Scientist: The target is the Treponema 15 kDa lipoprotein: MVKRGRFALCLAVLLGACSFSSIPNGTYRATYQDFDENGWKDFLEVTFDGGKMVQVVYDYQHKEGRFKSQDADYHRVMYASSGIGPEKAFRELADALLEKGNPEMVDVVTGATVSSQSFRRLGRALLQSARRGEKEAIISR

The starting binder is a nanobody: QLQLVESGGGLVQAGGSMRLSCAASRNIGNYVVGWHRQAPGKQRELVAKIYATSTAYADSVKGRFTISRDNTKNTVYLQMNSLKVEDTAVYYCAAELNLGEPVYWGQGTQVTVSS

Computed backbone of the complex, before any changes:
Amino acid sequence: MVKRGRFALCLAVLLGACSFSSIPNGTYRATYQDFDENGWKDFLEVTFDGGKMVQVVYDYQHKEGRFKSQDADYHRVMYASSGIGPEKAFRELADALLEKGNPEMVDVVTGATVSSQSFRRLGRALLQSARRGEKEAIISR
Amino acid sequence: QLQLVESGGGLVQAGGSMRLSCAASRNIGNYVVGWHRQAPGKQRELVAKIYATSTAYADSVKGRFTISRDNTKNTVYLQMNSLKVEDTAVYYCAAELNLGEPVYWGQGTQVTVSS
């Protein structure tokens, strides 16, 4: 009935197995090292407070500095072809992550499949870095 | 439905400092949040804006003003240093989510810089 050896097992794997660290409070970012062929990078920012995600931002920034969610020409073209603009699609991804707390549980947003897949990849990288206390994750395409 | 409330304004001597706060009624992480000001007889002008980690400033305040945010409090700040008489204005907080969508405005807070 009583389980023995819990102390000895924790001591034996002291450096690795007994760490239950939470993500430190703060804002963490994940993005790509290189711009895509059209000069865009997407990025994900997540703010943690008390081990919970309290704010999520997802967007693309152009090498010239503008944001995709604020680009009227991009909105017009994407909405015409997909029925959704970048600002709404990116907000839906961000809100889903904020609700679910796990990037692997965020569903594809219809009309934004490429961004949905990249969002999950950035989310995975962000959590890996955040568990190490590292504020930035920069990954290769 | 999004409400913005500015605070921290008042009277200050030239060369002094002041910090304005803009408290939002809900999460504004995906918003572009900006401070605007309107001096008597002049048009409202953008002073500073913040989105994610990106910030931008009007030339007239660059190096003297700093915009920042605290995502845990849904609050955006404007730290104003080396204040000049020409900084006297009503300062407004504004939040914008999408292009072409309504901008949400606070009621404004008066900043008066005396010489």

Where does it sit?

Colleague: Numbering each chain sequentially, it covers target strands bearing Phe43, Glu45 and Gln55 through Asp59, the Phe67 loop, and helical residues including Phe90, Arg91 and Ala94. All structures and binding outcomes here are computed predictions, not measurements.

Scientist: Is p.Asn27Asp + p.Asn30Lys + p.Tyr51Val going to bind worse?

Colleague: No, about equally, as modelled. Lys30 gains a salt bridge to target Asp95, but Val51 loses tyrosine's hydrogen bond to target Asp59, and the pose shifts. These may cancel out. The starting design remains the template, our best so far.

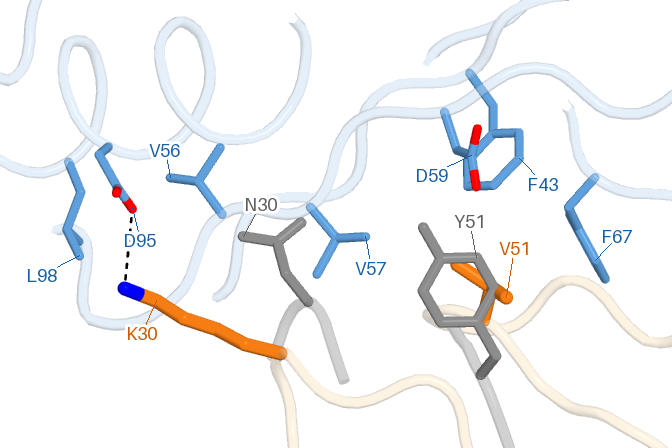
Substitutions p.Tyr51Val + p.Asn30Lys (old side chains gray, new orange) with target Phe43, Asp59, Phe67 and Asp95 (blue). Dashes in these pictures mark polar contacts in a single prediction; the description keeps to bonds found in a majority of the models.

Scientist: Is the p.Ala52Tyr candidate stronger or weaker than the template?

Colleague: Much stronger, by prediction, and it becomes the template. In CDR2, alanine touched only target Phe43. Tyrosine also rests against target Glu45, Val57 and Phe67 and hydrogen-bonds to Arg29 and Glu45, apparently suiting a greasy patch with charged edges.

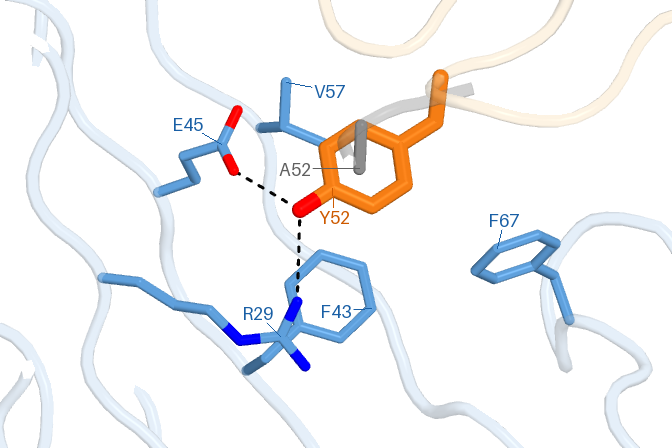
Substitution p.Ala52Tyr with target Arg29, Phe43, Glu45, Val57 and Phe67.

Scientist: Would binding be better or worse after p.Gly29Tyr?

Colleague: Far worse, the prediction says. This CDR1 glycine skims target Gln55 through Val57, perhaps leaving no room for a ring, but the candidate cannot be placed reliably.

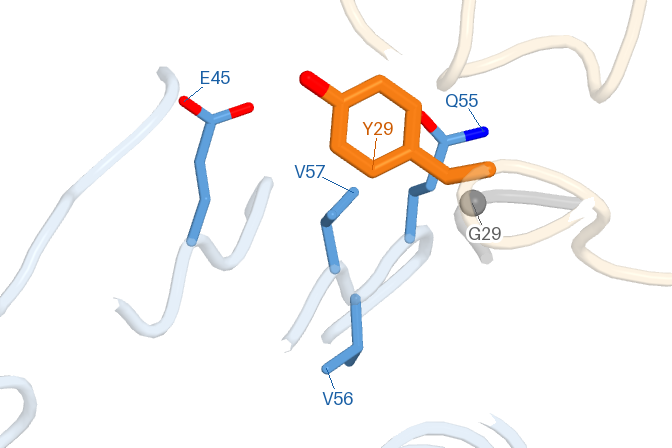
Substitution p.Gly29Tyr, overlaid on the template's pose, with target Gln55, Val56 and Val57.

Scientist: Is p.Ile28Val + p.Asn30Met + p.Asn98Phe likely to make it stickier?

Colleague: Yes, predicted stickier, and all three carry forward. Met30 trades a hydrogen bond to the target backbone for broader packing across Val57, Tyr58, Phe90, Arg91 and Ala94. CDR3's Phe98 meets target Asp71 and Ala72, while Val28 stays peripheral. This candidate alone cannot apportion credit.

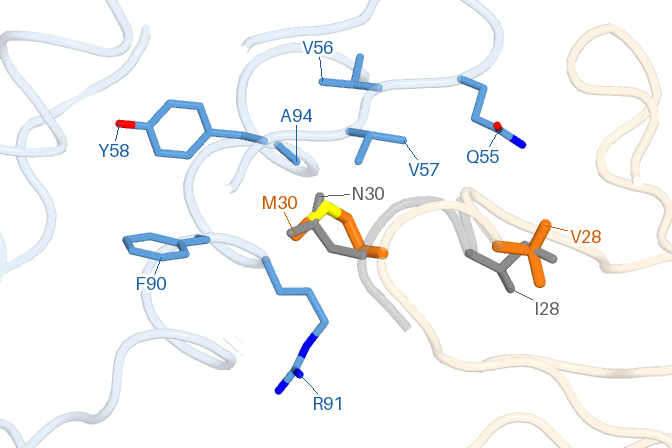
Substitutions p.Asn30Met + p.Ile28Val with target Gln55, Tyr58, Phe90 and Arg91.

Scientist: Briefly, what is the expected effect of p.Tyr52Ala?

Colleague: It is expected to diminish binding. Alanine keeps target Phe67 but loses Phe43 and Glu45, suggesting the ring's reach matters. Binder Arg69 also loses its salt bridge to Glu45.

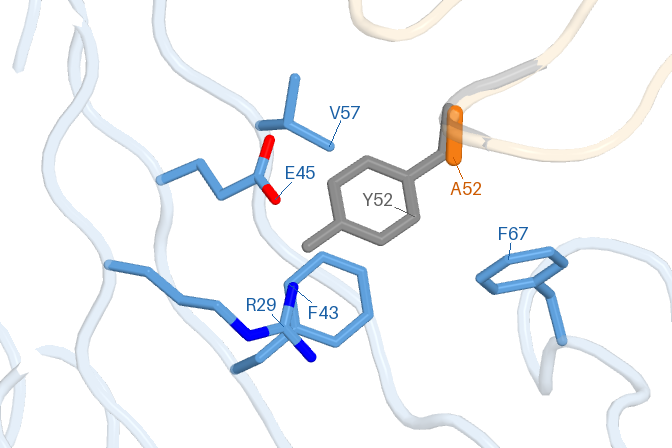
Substitution p.Tyr52Ala with target Phe43, Glu45 and Phe67.

Scientist: Will p.Met30Ser + p.Tyr52Ala + p.Phe98Tyr bind worse?

Colleague: Yes, far worse in the model. Ser30 retains only target Arg91, Ala52 only Phe67, and Tyr98 merely grazes the surface. Packing thins at all three positions.

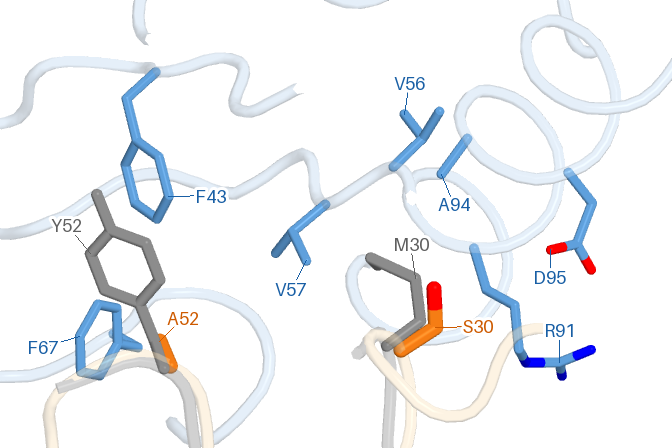
Substitutions p.Met30Ser + p.Tyr52Ala with target Phe43, Phe67 and Arg91.

Scientist: Is p.Leu97Asn a stronger or weaker binder?

Colleague: Predicted stronger, making it the template. Either CDR3 side chain only brushes target Glu87, so local contacts don't explain the gain. Elsewhere, the backbones of binder Val28 and Gly29 gain hydrogen bonds to target Gln55, suggesting an indirect effect.

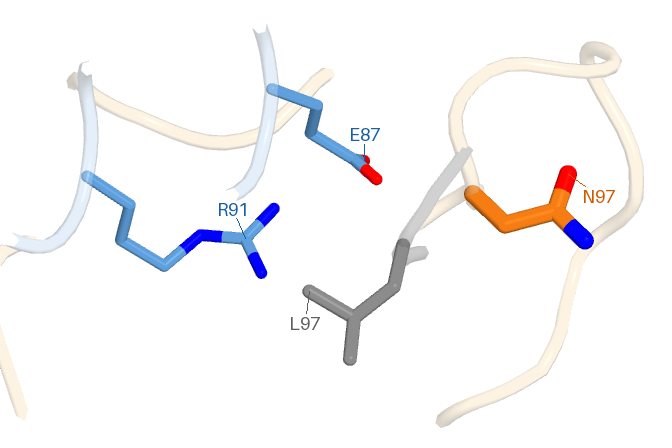
Substitution p.Leu97Asn with target Glu87 and Arg91.

Scientist: Better or worse after p.Met30Asn + p.Tyr52Ala + p.Phe98Pro?

Colleague: Much worse, as computed. Three large packing side chains go, including Phe98, which lies against target Ala72, His75 and Glu87. No dependable pose emerges, so the new contacts are unknown.

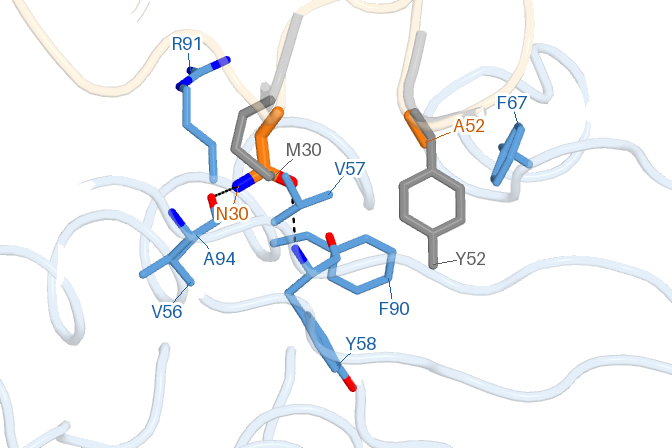
Substitutions p.Met30Asn + p.Tyr52Ala with target Val57, Phe67 and Phe90.

Scientist: Is p.Tyr51Asn likely to be stickier?

Colleague: No, predicted far less sticky. CDR2's Tyr51 hydrogen-bonds to target Asp59 and leans on Phe67 and Gln70. Asparagine offers just a hydrogen bond to Gln70, so polarity without the ring seems insufficient.

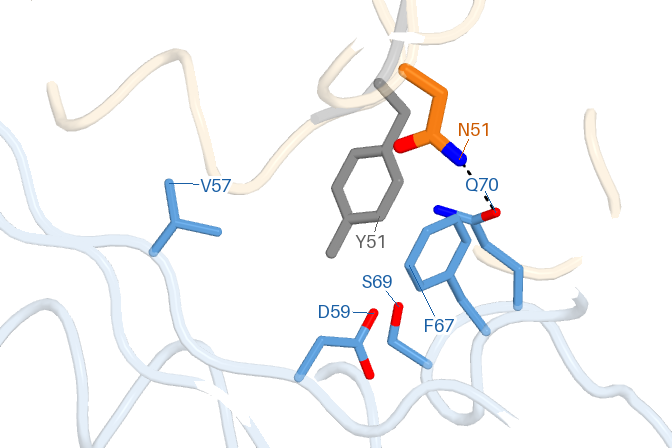
Substitution p.Tyr51Asn with target Asp59, Phe67 and Gln70.

Scientist: What should we expect from p.Arg26Asn + p.Asn27Arg + p.Tyr52Met?

Colleague: Diminished binding is expected. Arg27 forms a salt bridge with target Asp95 but loses the hydrogen bond to Val56's backbone. Met52 preserves packing without bonding to target Arg29, and Asn26 makes no lasting contact. The lost hydrogen bonds may outweigh the charge pairing.

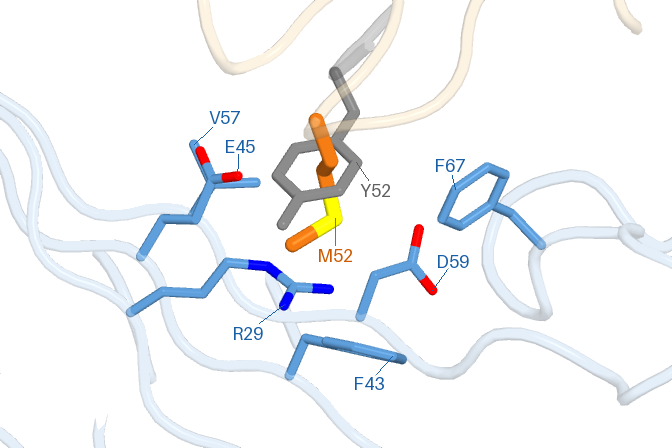
Substitution p.Tyr52Met with target Arg29, Phe43, Glu45 and Phe67.

Scientist: Is p.Tyr52Asn going to bind worse?

Colleague: Yes, worse by prediction. Asparagine still touches target Phe43 and Phe67 but loses Glu45 and the Arg29 hydrogen bond, probably because it is too short.

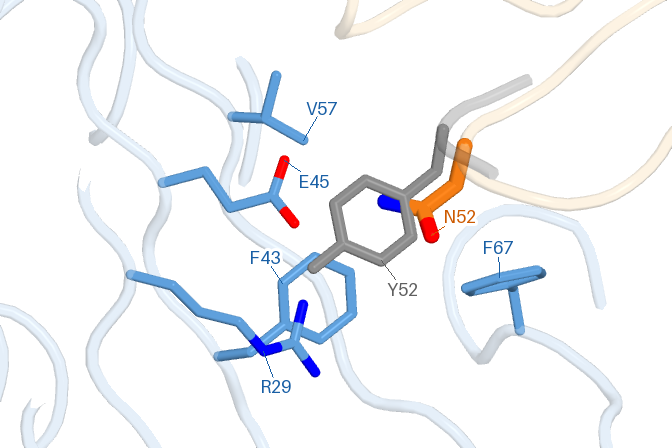
Substitution p.Tyr52Asn with target Arg29, Phe43, Glu45 and Phe67.

Scientist: Is p.Arg26Tyr + p.Asn27Ile + p.Tyr31Phe stronger or weaker?

Colleague: Far weaker, as modelled. Ile27 touches target Gln55 and Val57 but cannot reproduce asparagine's hydrogen bonds. Phe31 loses target Arg91, Tyr26 finds no stable partner, and the pose moves, obscuring which CDR1 substitution matters most.

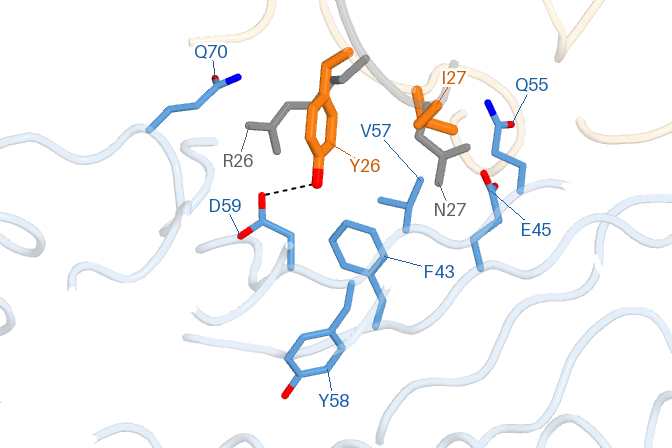
Substitutions p.Asn27Ile + p.Arg26Tyr, the old binder overlaid on the new pose, with target Gln55 and Val57.

Scientist: Would p.Met30Asn alone bind better or worse?

Colleague: Predicted far worse. Asparagine touches target Val57 and hydrogen-bonds to Tyr58's backbone, but abandons Phe90, Arg91 and Ala94. This isolates methionine's contribution, plausibly nonpolar packing between strand and helix.

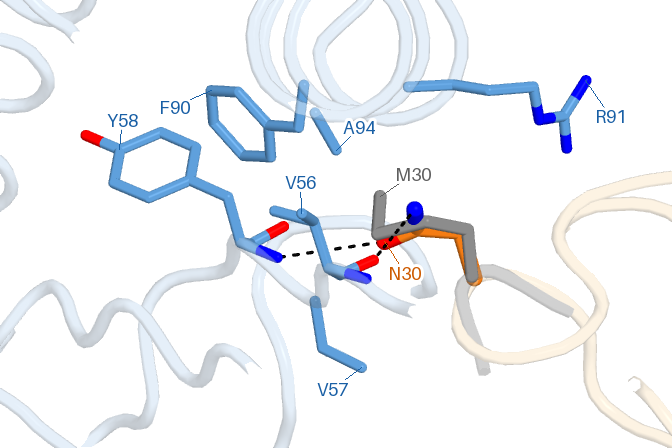
Substitution p.Met30Asn with target Val57, Tyr58, Phe90, Arg91 and Ala94.

Scientist: Is p.Asn27Tyr + p.Tyr52Met + p.Ser54Phe likely to add stickiness?

Colleague: No, a large loss is predicted. Phe54 gains packing against target Phe43, Gln61 and Phe67, but Tyr27 and Met52 lose their predecessors' hydrogen bonds, and binder Met30 slips off target Val57 and Tyr58. Added bulk apparently doesn't compensate.

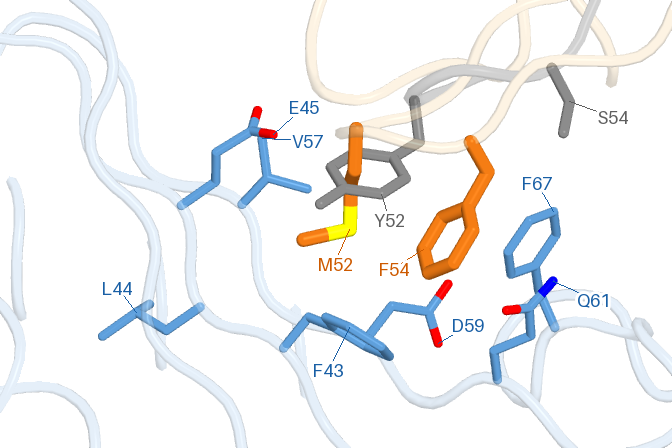
Substitutions p.Tyr52Met + p.Ser54Phe with target Phe43, Gln61 and Phe67.

Scientist: In short, what is p.Met30Val expected to do?

Colleague: It is expected to diminish binding sharply. Valine only grazes target Val56, Val57 and Arg91, where methionine nestles against strand and helix. Hydrophobicity without length appears inadequate.

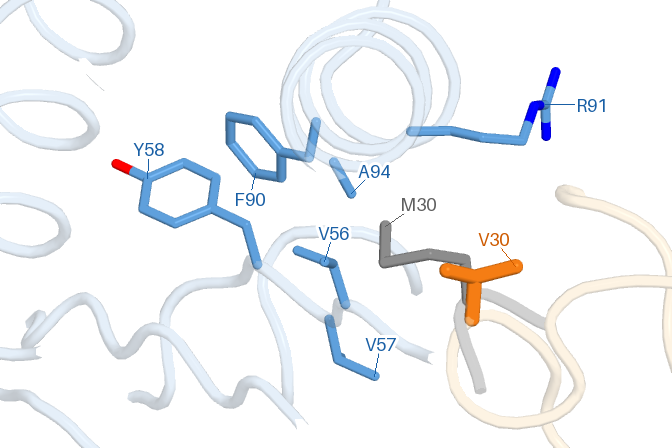
Substitution p.Met30Val with target Val56, Val57, Phe90 and Arg91.

Scientist: Which design is best overall?

Colleague: The one carrying p.Ile28Val + p.Asn30Met + p.Ala52Tyr + p.Leu97Asn + p.Asn98Phe, predicted to bind far better than the start, with a confidently modelled interface: QLQLVESGGGLVQAGGSMRLSCAASRNVGMYVVGWHRQAPGKQRELVAKIYYTSTAYADSVKGRFTISRDNTKNTVYLQMNSLKVEDTAVYYCAAENFLGEPVYWGQGTQVTVSS

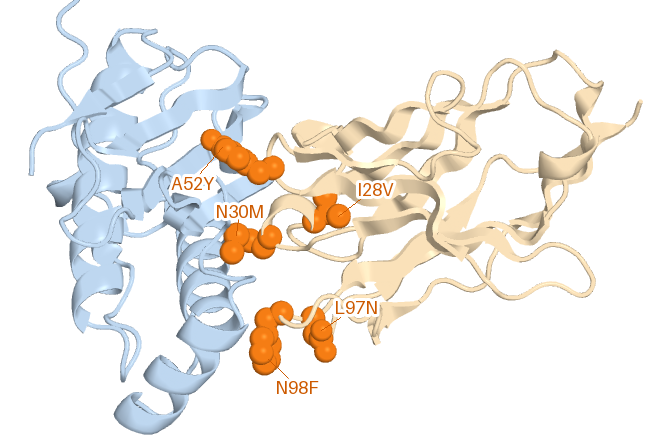
The final complex, with target pale blue, binder pale orange and substituted side chains as orange spheres.

Scientist: What does this target want from a binder?

Colleague: The predictions favor a long, flexible, nonpolar side chain at binder position 30, methionine here, spanning target Val57 and the Phe90 helix. They also favor tyrosines at 51 and 52, combining ring packing around target Phe67 with hydrogen bonds to Asp59 and Arg29, respectively.

Asparagine beats leucine at binder position 97, perhaps indirectly. Binder Asn27 hydrogen-bonds to target Val56 and Asp95, and binder Phe98 covers target Ala72, His75 and Glu87, though neither position is tested alone. The predictions argue against shortening binder residues 30, 51 or 52, or putting a bulky ring at Gly29, whose backbone meets target Gln55.